User: The target is the CRISPR-associated endoribonuclease Cas2 from Bacillota.
Target sequence: MNRITNNVTLVCYDISNDKLRRKIDNCLKDYGIRLQYSVFLCRIEQTGVERLRRKLANIHSQFEKEYNPRDSLIFVEHIPECQIEFFFDKGIKLSNQEYKIF
Starting antibody Fv, numbered sequentially along each chain: VH: EVQLVESGGGLVQPGGSLRLSCAASGFFSEDYGMSWVRQAPGKGLEWVASINYDGSRTDYADSVKGRFTISADTSKNTAYLQMNSLRAEDTAVYYCARLVTYLLTFDLWGQGTLVTVSS VL: DIQMTQSPSSLSASVGDRVTITCRASQDIYSFLAWYQQKPGKAPKLLIYSASSLQSGVPSRFSGSGSGTDFTLTISSLQPEDFATYYCQQGANSGLTFGQGTKVEIK

Computed backbone of the complex, before any changes:
Amino acid sequence: MNRITNNVTLVCYDISNDKLRRKIDNCLKDYGIRLQYSVFLCRIEQTGVERLRRKLANIHSQFEKEYNPRDSLIFVEHIPECQIEFFFDKGIKLSNQEYKIF
Amino acid sequence: EVQLVESGGGLVQPGGSLRLSCAASGFFSEDYGMSWVRQAPGKGLEWVASINYDGSRTDYADSVKGRFTISADTSKNTAYLQMNSLRAEDTAVYYCARLVTYLLTFDLWGQGTLVTVSS
Amino acid sequence: DIQMTQSPSSLSASVGDRVTITCRASQDIYSFLAWYQQKPGKAPKLLIYSASSLQSGVPSRFSGSGSGTDFTLTISSLQPEDFATYYCQQGANSGLTFGQGTKVEIK
Repeated sequence: MNRITNNVTLVCYDISNDKLRRKIDNCLKDYGIRLQYSVFLCRIEQTGVERLRRKLANIHSQFEKEYNPRDSLIFVEHIPECQIEFFFDKGIKLSNQEYKIF
Repeated sequence: EVQLVESGGGLVQPGGSLRLSCAASGFFSEDYGMSWVRQAPGKGLEWVASINYDGSRTDYADSVKGRFTISADTSKNTAYLQMNSLRAEDTAVYYCARLVTYLLTFDLWGQGTLVTVSS
Repeated sequence: DIQMTQSPSSLSASVGDRVTITCRASQDIYSFLAWYQQKPGKAPKLLIYSASSLQSGVPSRFSGSGSGTDFTLTISSLQPEDFATYYCQQGANSGLTFGQGTKVEIK
């Protein structure tokens, strides 16, 4: 392994408010890449995760009155990047709006 | 605004050594590392080496492993490239570039320093 | 190492033209792809990161698309300052690699 970083954090979310979701997206793109509509692969560990938690908490606080109790955001930390497998991925092109539910 | 300034390039004979330096204020943080990328005359870009923000992790292109050593002095915000056993094919402009740690991209580049390896 | 192959190696175009440059990776790099612009005698400049994200200060006529192995840089209306060499670069592995470059010249 000749990586500068070894572990990643997945950030998975289900956010109903479009404006909140877009702010979360914009925040996450500075830390990693979008894998799926609401899944980011972020190359952050320990202190980077804490900074990201604080940034996301601040964004969420801006929408306190619009909170949907079914909204969720999950961190899955300490994943070796080499263990991520894209089972069906054959180079599918993505856009901001192209991952639609079938 | 952060700027990267390379120094230490020059003319050297095959088998010789040079040490390159790259200085910038404030660019070493958890978000950023430093890399050297070279470009031979008339050719494309070739990554050479990278170092993370605290110097604990390094990586090298196969073409330079065992001959080049990247290091950092974080108190001086300076990265170094020690080049030993230089060969004619090492002739290039050497850029230092700020490595965005999370994406492994180069968002800031110095102006480059020329290294010529010739008899 | 992941090999990055750009196409075409060079092209001639006029101001106002739409220019498309492609980059193919030898294996899946997800969206860990960057595009750089380099003018003669100058250092490269980052244009696009993460395949489609525009770097701050880069004109909106530049756009990137793709994921996996096939990627595209598009200049929607070529300007005089866009005549340069363009490189793609994968950031999926720490053994970083660039494409061989695409030179965009005045027709």

Advisor: Every structure and binding outcome here is a computational prediction, not an assay result.

User: If the binder carried heavy R57I/Y102L, would it bind more strongly?

Advisor: No, predicted binding weakens sharply, with no reliable pose. Heavy Arg57 in CDR-H2 hydrogen-bonds to the backbone of target Ile4. Heavy Tyr102 in CDR-H3 rests against target Tyr31, Arg43 and Ile44 and hydrogen-bonds to Arg51. Aliphatic side chains cannot make those bonds, so either loss could matter. The starting design remains the template.

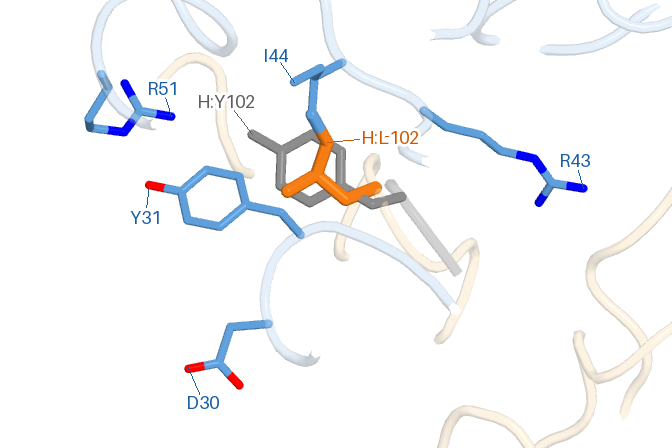
Heavy Y102L near target Tyr31, Arg43 and Arg51, with the old side chain gray, the new one orange and target residues blue. Only one of the repeated predictions is pictured each time, with dashes for its possible hydrogen bonds; a bond that most other predictions lack is treated as absent in the text.

User: Would heavy Y102L with light F32G/G91Y compromise the hold on the target?

Advisor: Yes, the predicted hold is far weaker, and no convincing complex forms. Besides losing heavy Tyr102, this variant removes the light Phe32 ring in CDR-L1 from target Ile33, Leu41 and Arg43. Tyrosine may also crowd light position 91, whose backbone hydrogen-bonds to target Arg43.

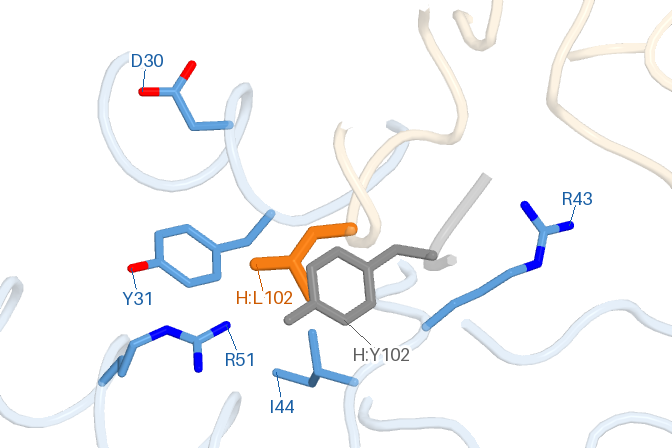
Heavy Y102L beside target Tyr31, Arg43, Ile44 and Arg51.

User: Does heavy D59F with light F32Q increase binding, decrease it or leave it unchanged?

Advisor: Predicted binding decreases greatly, and the pose is uncertain. Heavy Asp59 only grazes target Arg3 and Ile4, so the likelier cost is putting polar glutamine against the hydrophobic patch that light Phe32 covers.

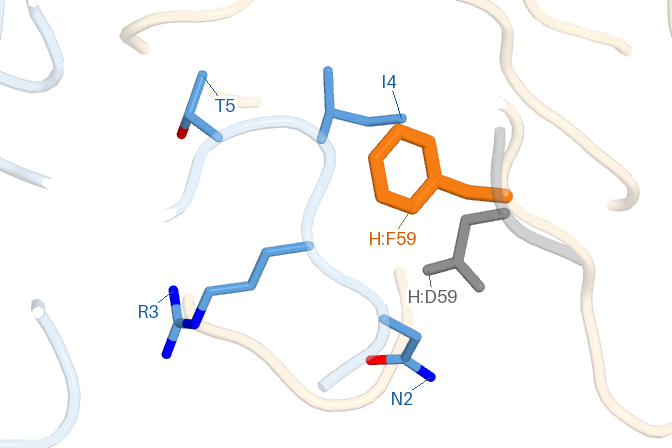
Heavy D59F, overlaid on the template's pose, near target Arg3 and Ile4.

User: If I drop heavy T101L with light S31L/F32E from the panel, do I miss a better binder?

Advisor: No, predicted binding falls steeply, without a dependable pose. Heavy Thr101 hardly meets the target, while light Ser31 and Phe32 both lie against target Ile33. Glutamate plausibly suits that greasy surface poorly, though the leucines may contribute.

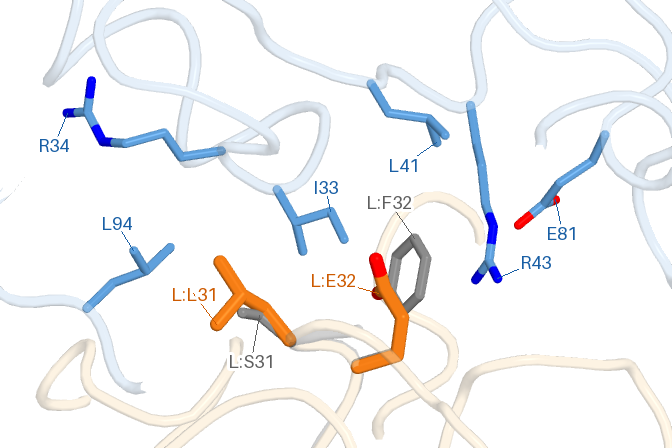
Light S31L/F32E, overlaid on the template's pose, near target Ile33, Leu41 and Arg43.

User: Would light Y30K/F32W/S53D strengthen binding?

Advisor: Yes, predicted binding is much stronger, and this becomes the template. Light Trp32 keeps phenylalanine's contacts, adds target Gly32 and hydrogen-bonds to target Glu81. Light Lys30 preserves tyrosine's packing on target Ile33 and Phe86 and hydrogen-bonds to the backbone of Glu81 and Ile84. In CDR-L2, light Asp53 forms a salt bridge with target Lys29, which serine only brushed.

The pose shifts, pairing heavy Asp31 with target Lys55 and releasing light Ser94 from the target's N-terminus. A larger ring and complementary charges probably help, but their shares cannot be separated.

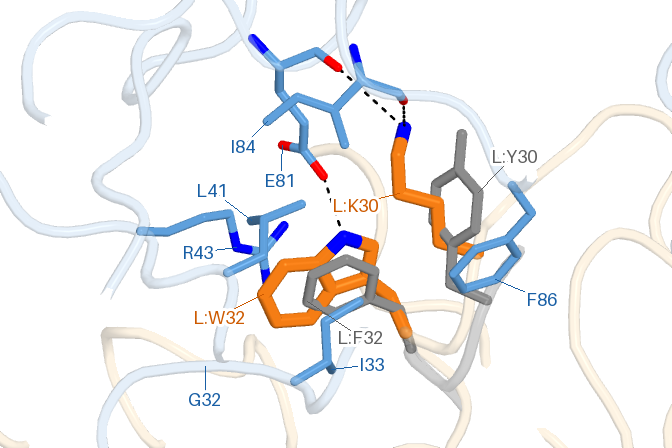
Light Y30K/F32W among target Gly32, Ile33, Leu41, Glu81 and Phe86.

User: Is heavy R57H/D59P with light S50H likely to loosen the hold?

Advisor: Yes, severely in the prediction, which finds no trustworthy pose. Heavy Arg57 now forms a salt bridge with target Glu45 that mostly neutral histidine is unlikely to maintain. The other two positions make only glancing contact, although proline could distort CDR-H2.

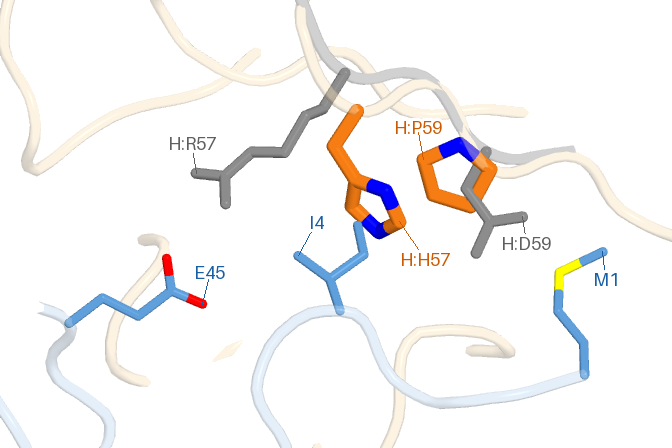
Heavy R57H/D59P, overlaid on the template's pose, near target Met1, Ile4 and Glu45.

User: How would you classify the effect of heavy R57H/L104F with light A92Q?

Advisor: As a decrease in predicted binding. Heavy His57 loses the salt bridge to target Glu45, and heavy Phe104 lies against target Arg3 and Ile4, whereas leucine met Arg43. Light Gln92 retains the backbone bond to target Arg43, but heavy Leu103 loses its own as the pose moves. These losses seem to outweigh a new salt bridge between light Lys30 and target Glu81.

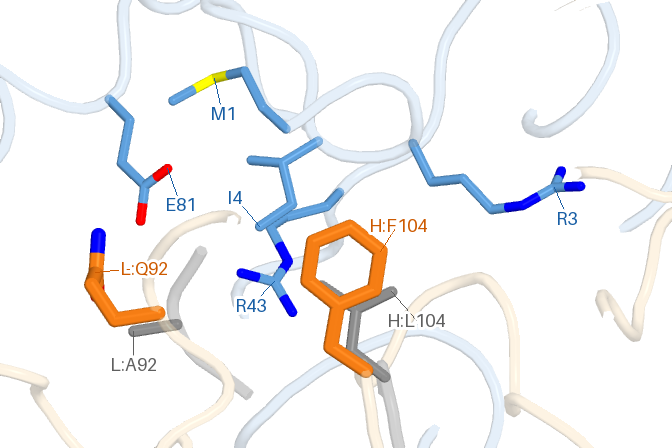
Heavy L104F and light A92Q near target Arg3, Ile4 and Arg43.

User: I'm tempted to drop heavy V100L with light S31T/A92L. Would I miss a better binder?

Advisor: Yes, it is predicted to bind better and becomes the template. Heavy Leu100 reaches target Asp30, where valine had no steady contact. Light Leu92 in CDR-L3 keeps the backbone bond to target Arg43 and adds packing against Gln97 and Tyr99, while light Thr31 eases away from Ile33. The pose shifts, bringing heavy Asp31 onto target Tyr31 and heavy Ser50 onto target Phe102. The longer leucines plausibly fill space that was empty.

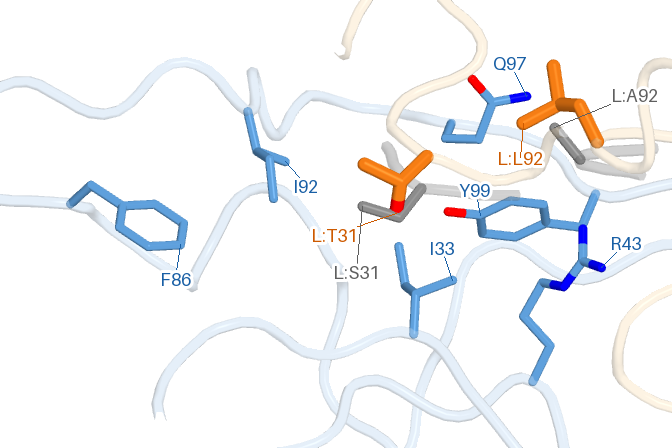
Light S31T/A92L near target Ile33, Arg43, Gln97 and Tyr99.

User: If the binder carried light K30N/W32V, would binding strengthen?

Advisor: No, it is expected to weaken greatly, with no settled pose. Asparagine cannot reproduce the salt bridge from light Lys30 to target Glu81, and valine is probably too small to span target Gly32, Ile33, Arg43 and Tyr99 as tryptophan does.

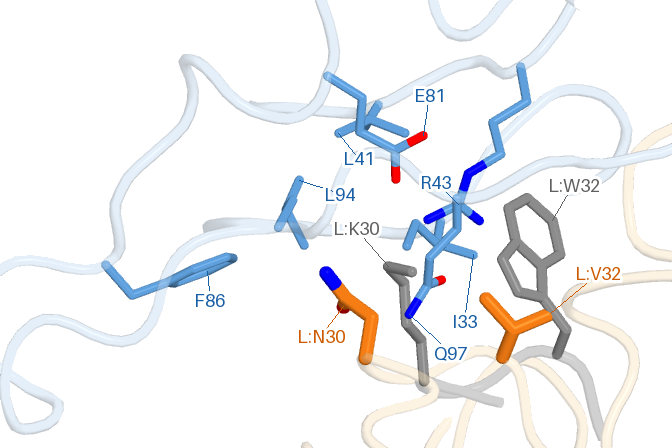
Light K30N/W32V near target Ile33, Arg43 and Glu81.

User: Would light W32F/L92K compromise the hold?

Advisor: Yes, the modelled hold weakens substantially. Light Phe32 covers target Ile33, Leu41 and Arg43 but misses Gly32 and Tyr99. Light Lys92 gains a salt bridge with target Glu81 but gives up Gln97 and Tyr99, and heavy Arg57 loses packing against both ends of the target chain. The new charge pair apparently cannot repay the lost packing.

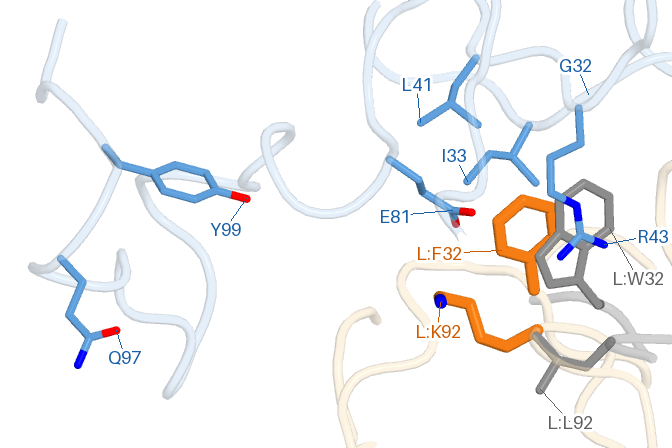
Light W32F/L92K near target Ile33, Glu81, Gln97 and Tyr99.

User: Is binding increased, decreased or unchanged with heavy S50H/Y53F and light N93R?

Advisor: Greatly decreased, according to the prediction. Light Asn93 lies against target Lys100 and hydrogen-bonds to its backbone, whereas arginine finds no stable partner, perhaps because the positive charges repel. Heavy His50 loses serine's contact with target Phe102, and heavy Asp31 leaves target Tyr31. Heavy position 53 has no steady contact either way.

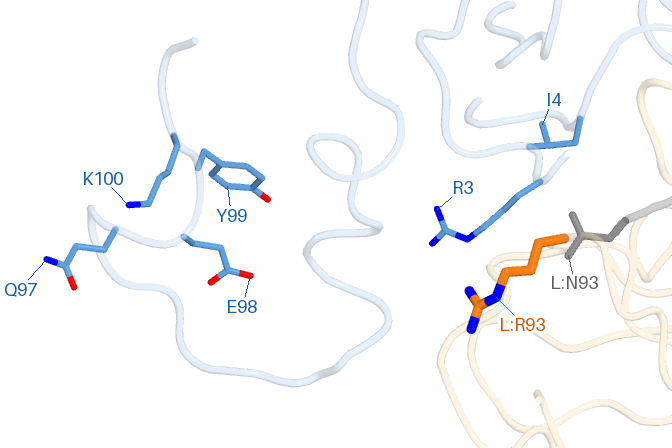
Light N93R near target Glu98, Tyr99 and Lys100.

User: Would dropping light G91D/L92V mean missing a better binder?

Advisor: No, computed binding declines sharply, and no pose is reliable. Both positions hold target Arg43 through their backbone. Aspartate might seem a natural partner for arginine, but like tyrosine earlier it may not fit where glycine sits. Valine also shortens the side chain reaching target Gln97 and Tyr99.

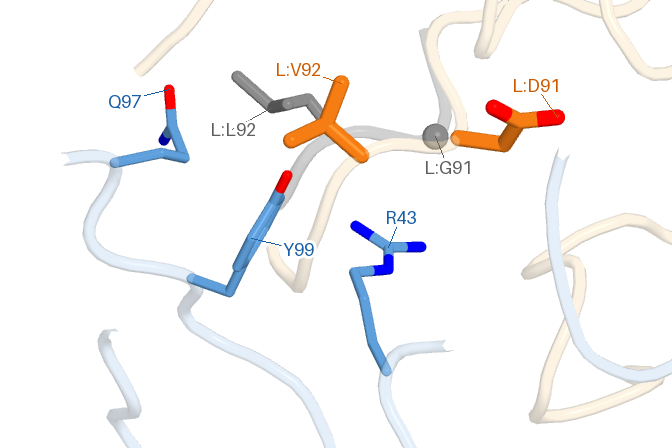
Light G91D/L92V, overlaid on the template's pose, near target Arg43, Gln97 and Tyr99.

User: Would heavy F28T/R57S make binding stronger?

Advisor: Yes, predicted binding improves, and this is the new template. In the current pose, heavy Arg57 sits close to the like-charged target Arg3. Serine removes that charge, keeps contact with target Phe102 and hydrogen-bonds to the backbone of Met1. The earlier isoleucine and histidine replacements instead removed an arginine making favorable polar contacts, which may explain the contrast. Heavy position 28 has no steady contact before or after, though an indirect effect is possible.

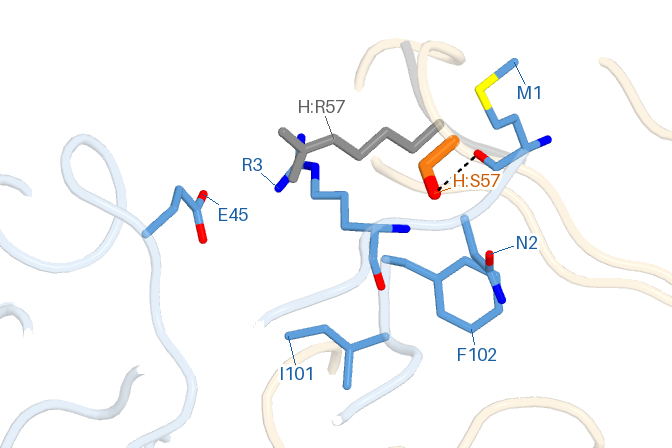
Heavy R57S near target Met1, Arg3 and Phe102.

User: Might heavy N52D/S56N/L103Q compromise the hold?

Advisor: Yes, the predicted hold is much weaker, with no credible pose. Heavy Leu103 nestles against target Asp30 and Gly32, and polar glutamine may be harder to bury there. Heavy Asn52 and Ser56 only skim the target's chain ends, but their replacements cannot be ruled out.

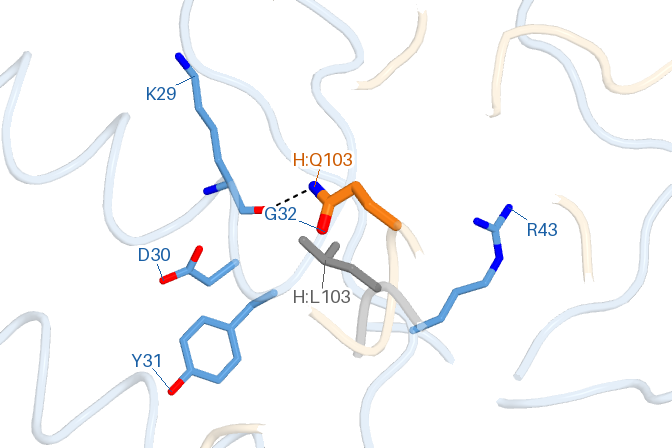
Heavy L103Q near target Asp30, Tyr31 and Gly32.

User: How would you classify heavy T101I/T105N?

Advisor: Predicted binding is essentially unchanged, so the template stays. Heavy Ile101 rests more fully on target Phe102 than threonine does, while position 105 remains out of contact. Heavy Tyr102 gains target Asp30 but loses a hydrogen bond to Glu45, and light Asn93 gains target Glu98 and Tyr99. The trades seem to cancel.

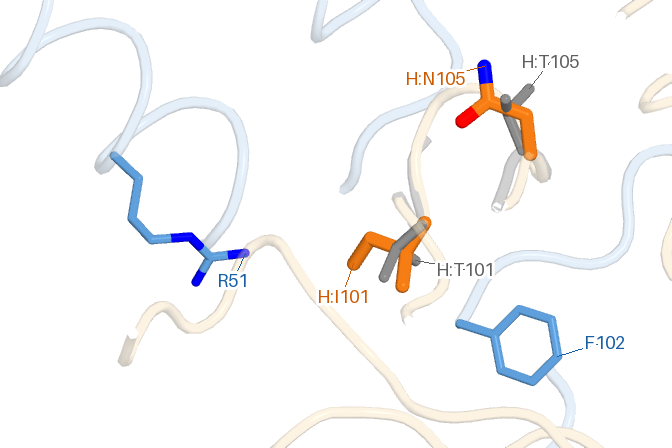
Heavy T101I/T105N with target Arg51 and Phe102.

User: Would I miss a better binder by dropping heavy S29D/T101I/T105N?

Advisor: No, it is predicted to bind about as well as the template, which stays. The same trades recur, and heavy Asp29 in CDR-H1, replacing a serine with no steady contact, only approaches target Lys55. Such a marginal charge pairing appears to add little.

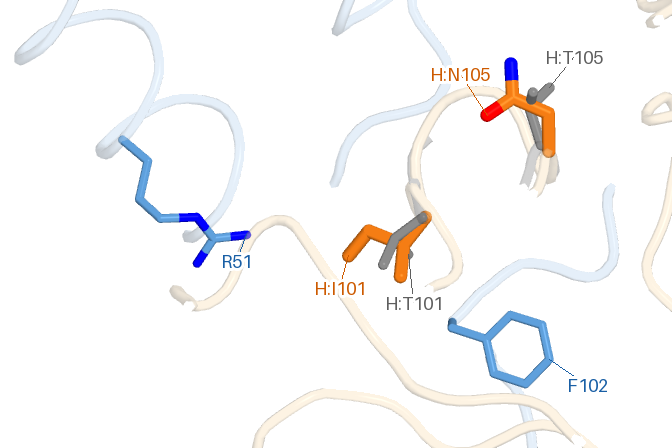
Heavy T101I/T105N in this variant, with target Arg51 and Phe102.

User: Which design is best overall?

Advisor: The template carrying heavy F28T/R57S/V100L and light Y30K/S31T/F32W/S53D/A92L. It is predicted to bind far better than the starting design, with a confidently modelled interface.
Final sequence: VH: EVQLVESGGGLVQPGGSLRLSCAASGFTSEDYGMSWVRQAPGKGLEWVASINYDGSSTDYADSVKGRFTISADTSKNTAYLQMNSLRAEDTAVYYCARLLTYLLTFDLWGQGTLVTVSS VL: DIQMTQSPSSLSASVGDRVTITCRASQDIKTWLAWYQQKPGKAPKLLIYSASDLQSGVPSRFSGSGSGTDFTLTISSLQPEDFATYYCQQGLNSGLTFGQGTKVEIK

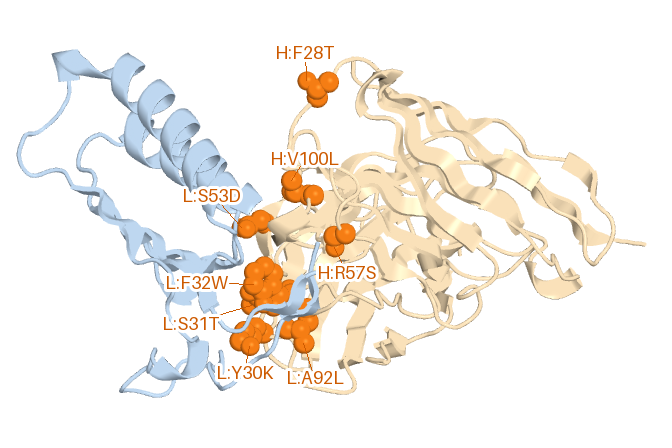
The final complex, with the target pale blue, the binder pale orange and side chains that differ from the start as orange spheres.

User: What does this target want from a binder?

Advisor: The predictions favor large aromatics at the center: light Trp32 over target Gly32, Ile33, Arg43 and Tyr99, and heavy Tyr102 against target Tyr31, Ile44 and Glu45. Light Gly91 and Leu92 hold target Arg43 through backbone bonds, and leucines at light 92, heavy 100 and heavy 103 extend the packing.

Around this core they favor complementary charge, with light Lys30 at target Glu81, heavy Glu30 and Asp31 at target Arg51 and Lys55, and light Asp53 near target Lys29. Compact polar residues suit the target's chain ends, with heavy Ser57 at Met1 and light Asn93 at Lys100.

They argue against shrinking light 32 or heavy 102, enlarging light 91, making the packing leucines polar, or placing arginine beside target Arg3 or Lys100. Since every variant combines replacements, these preferences for individual positions remain inferences.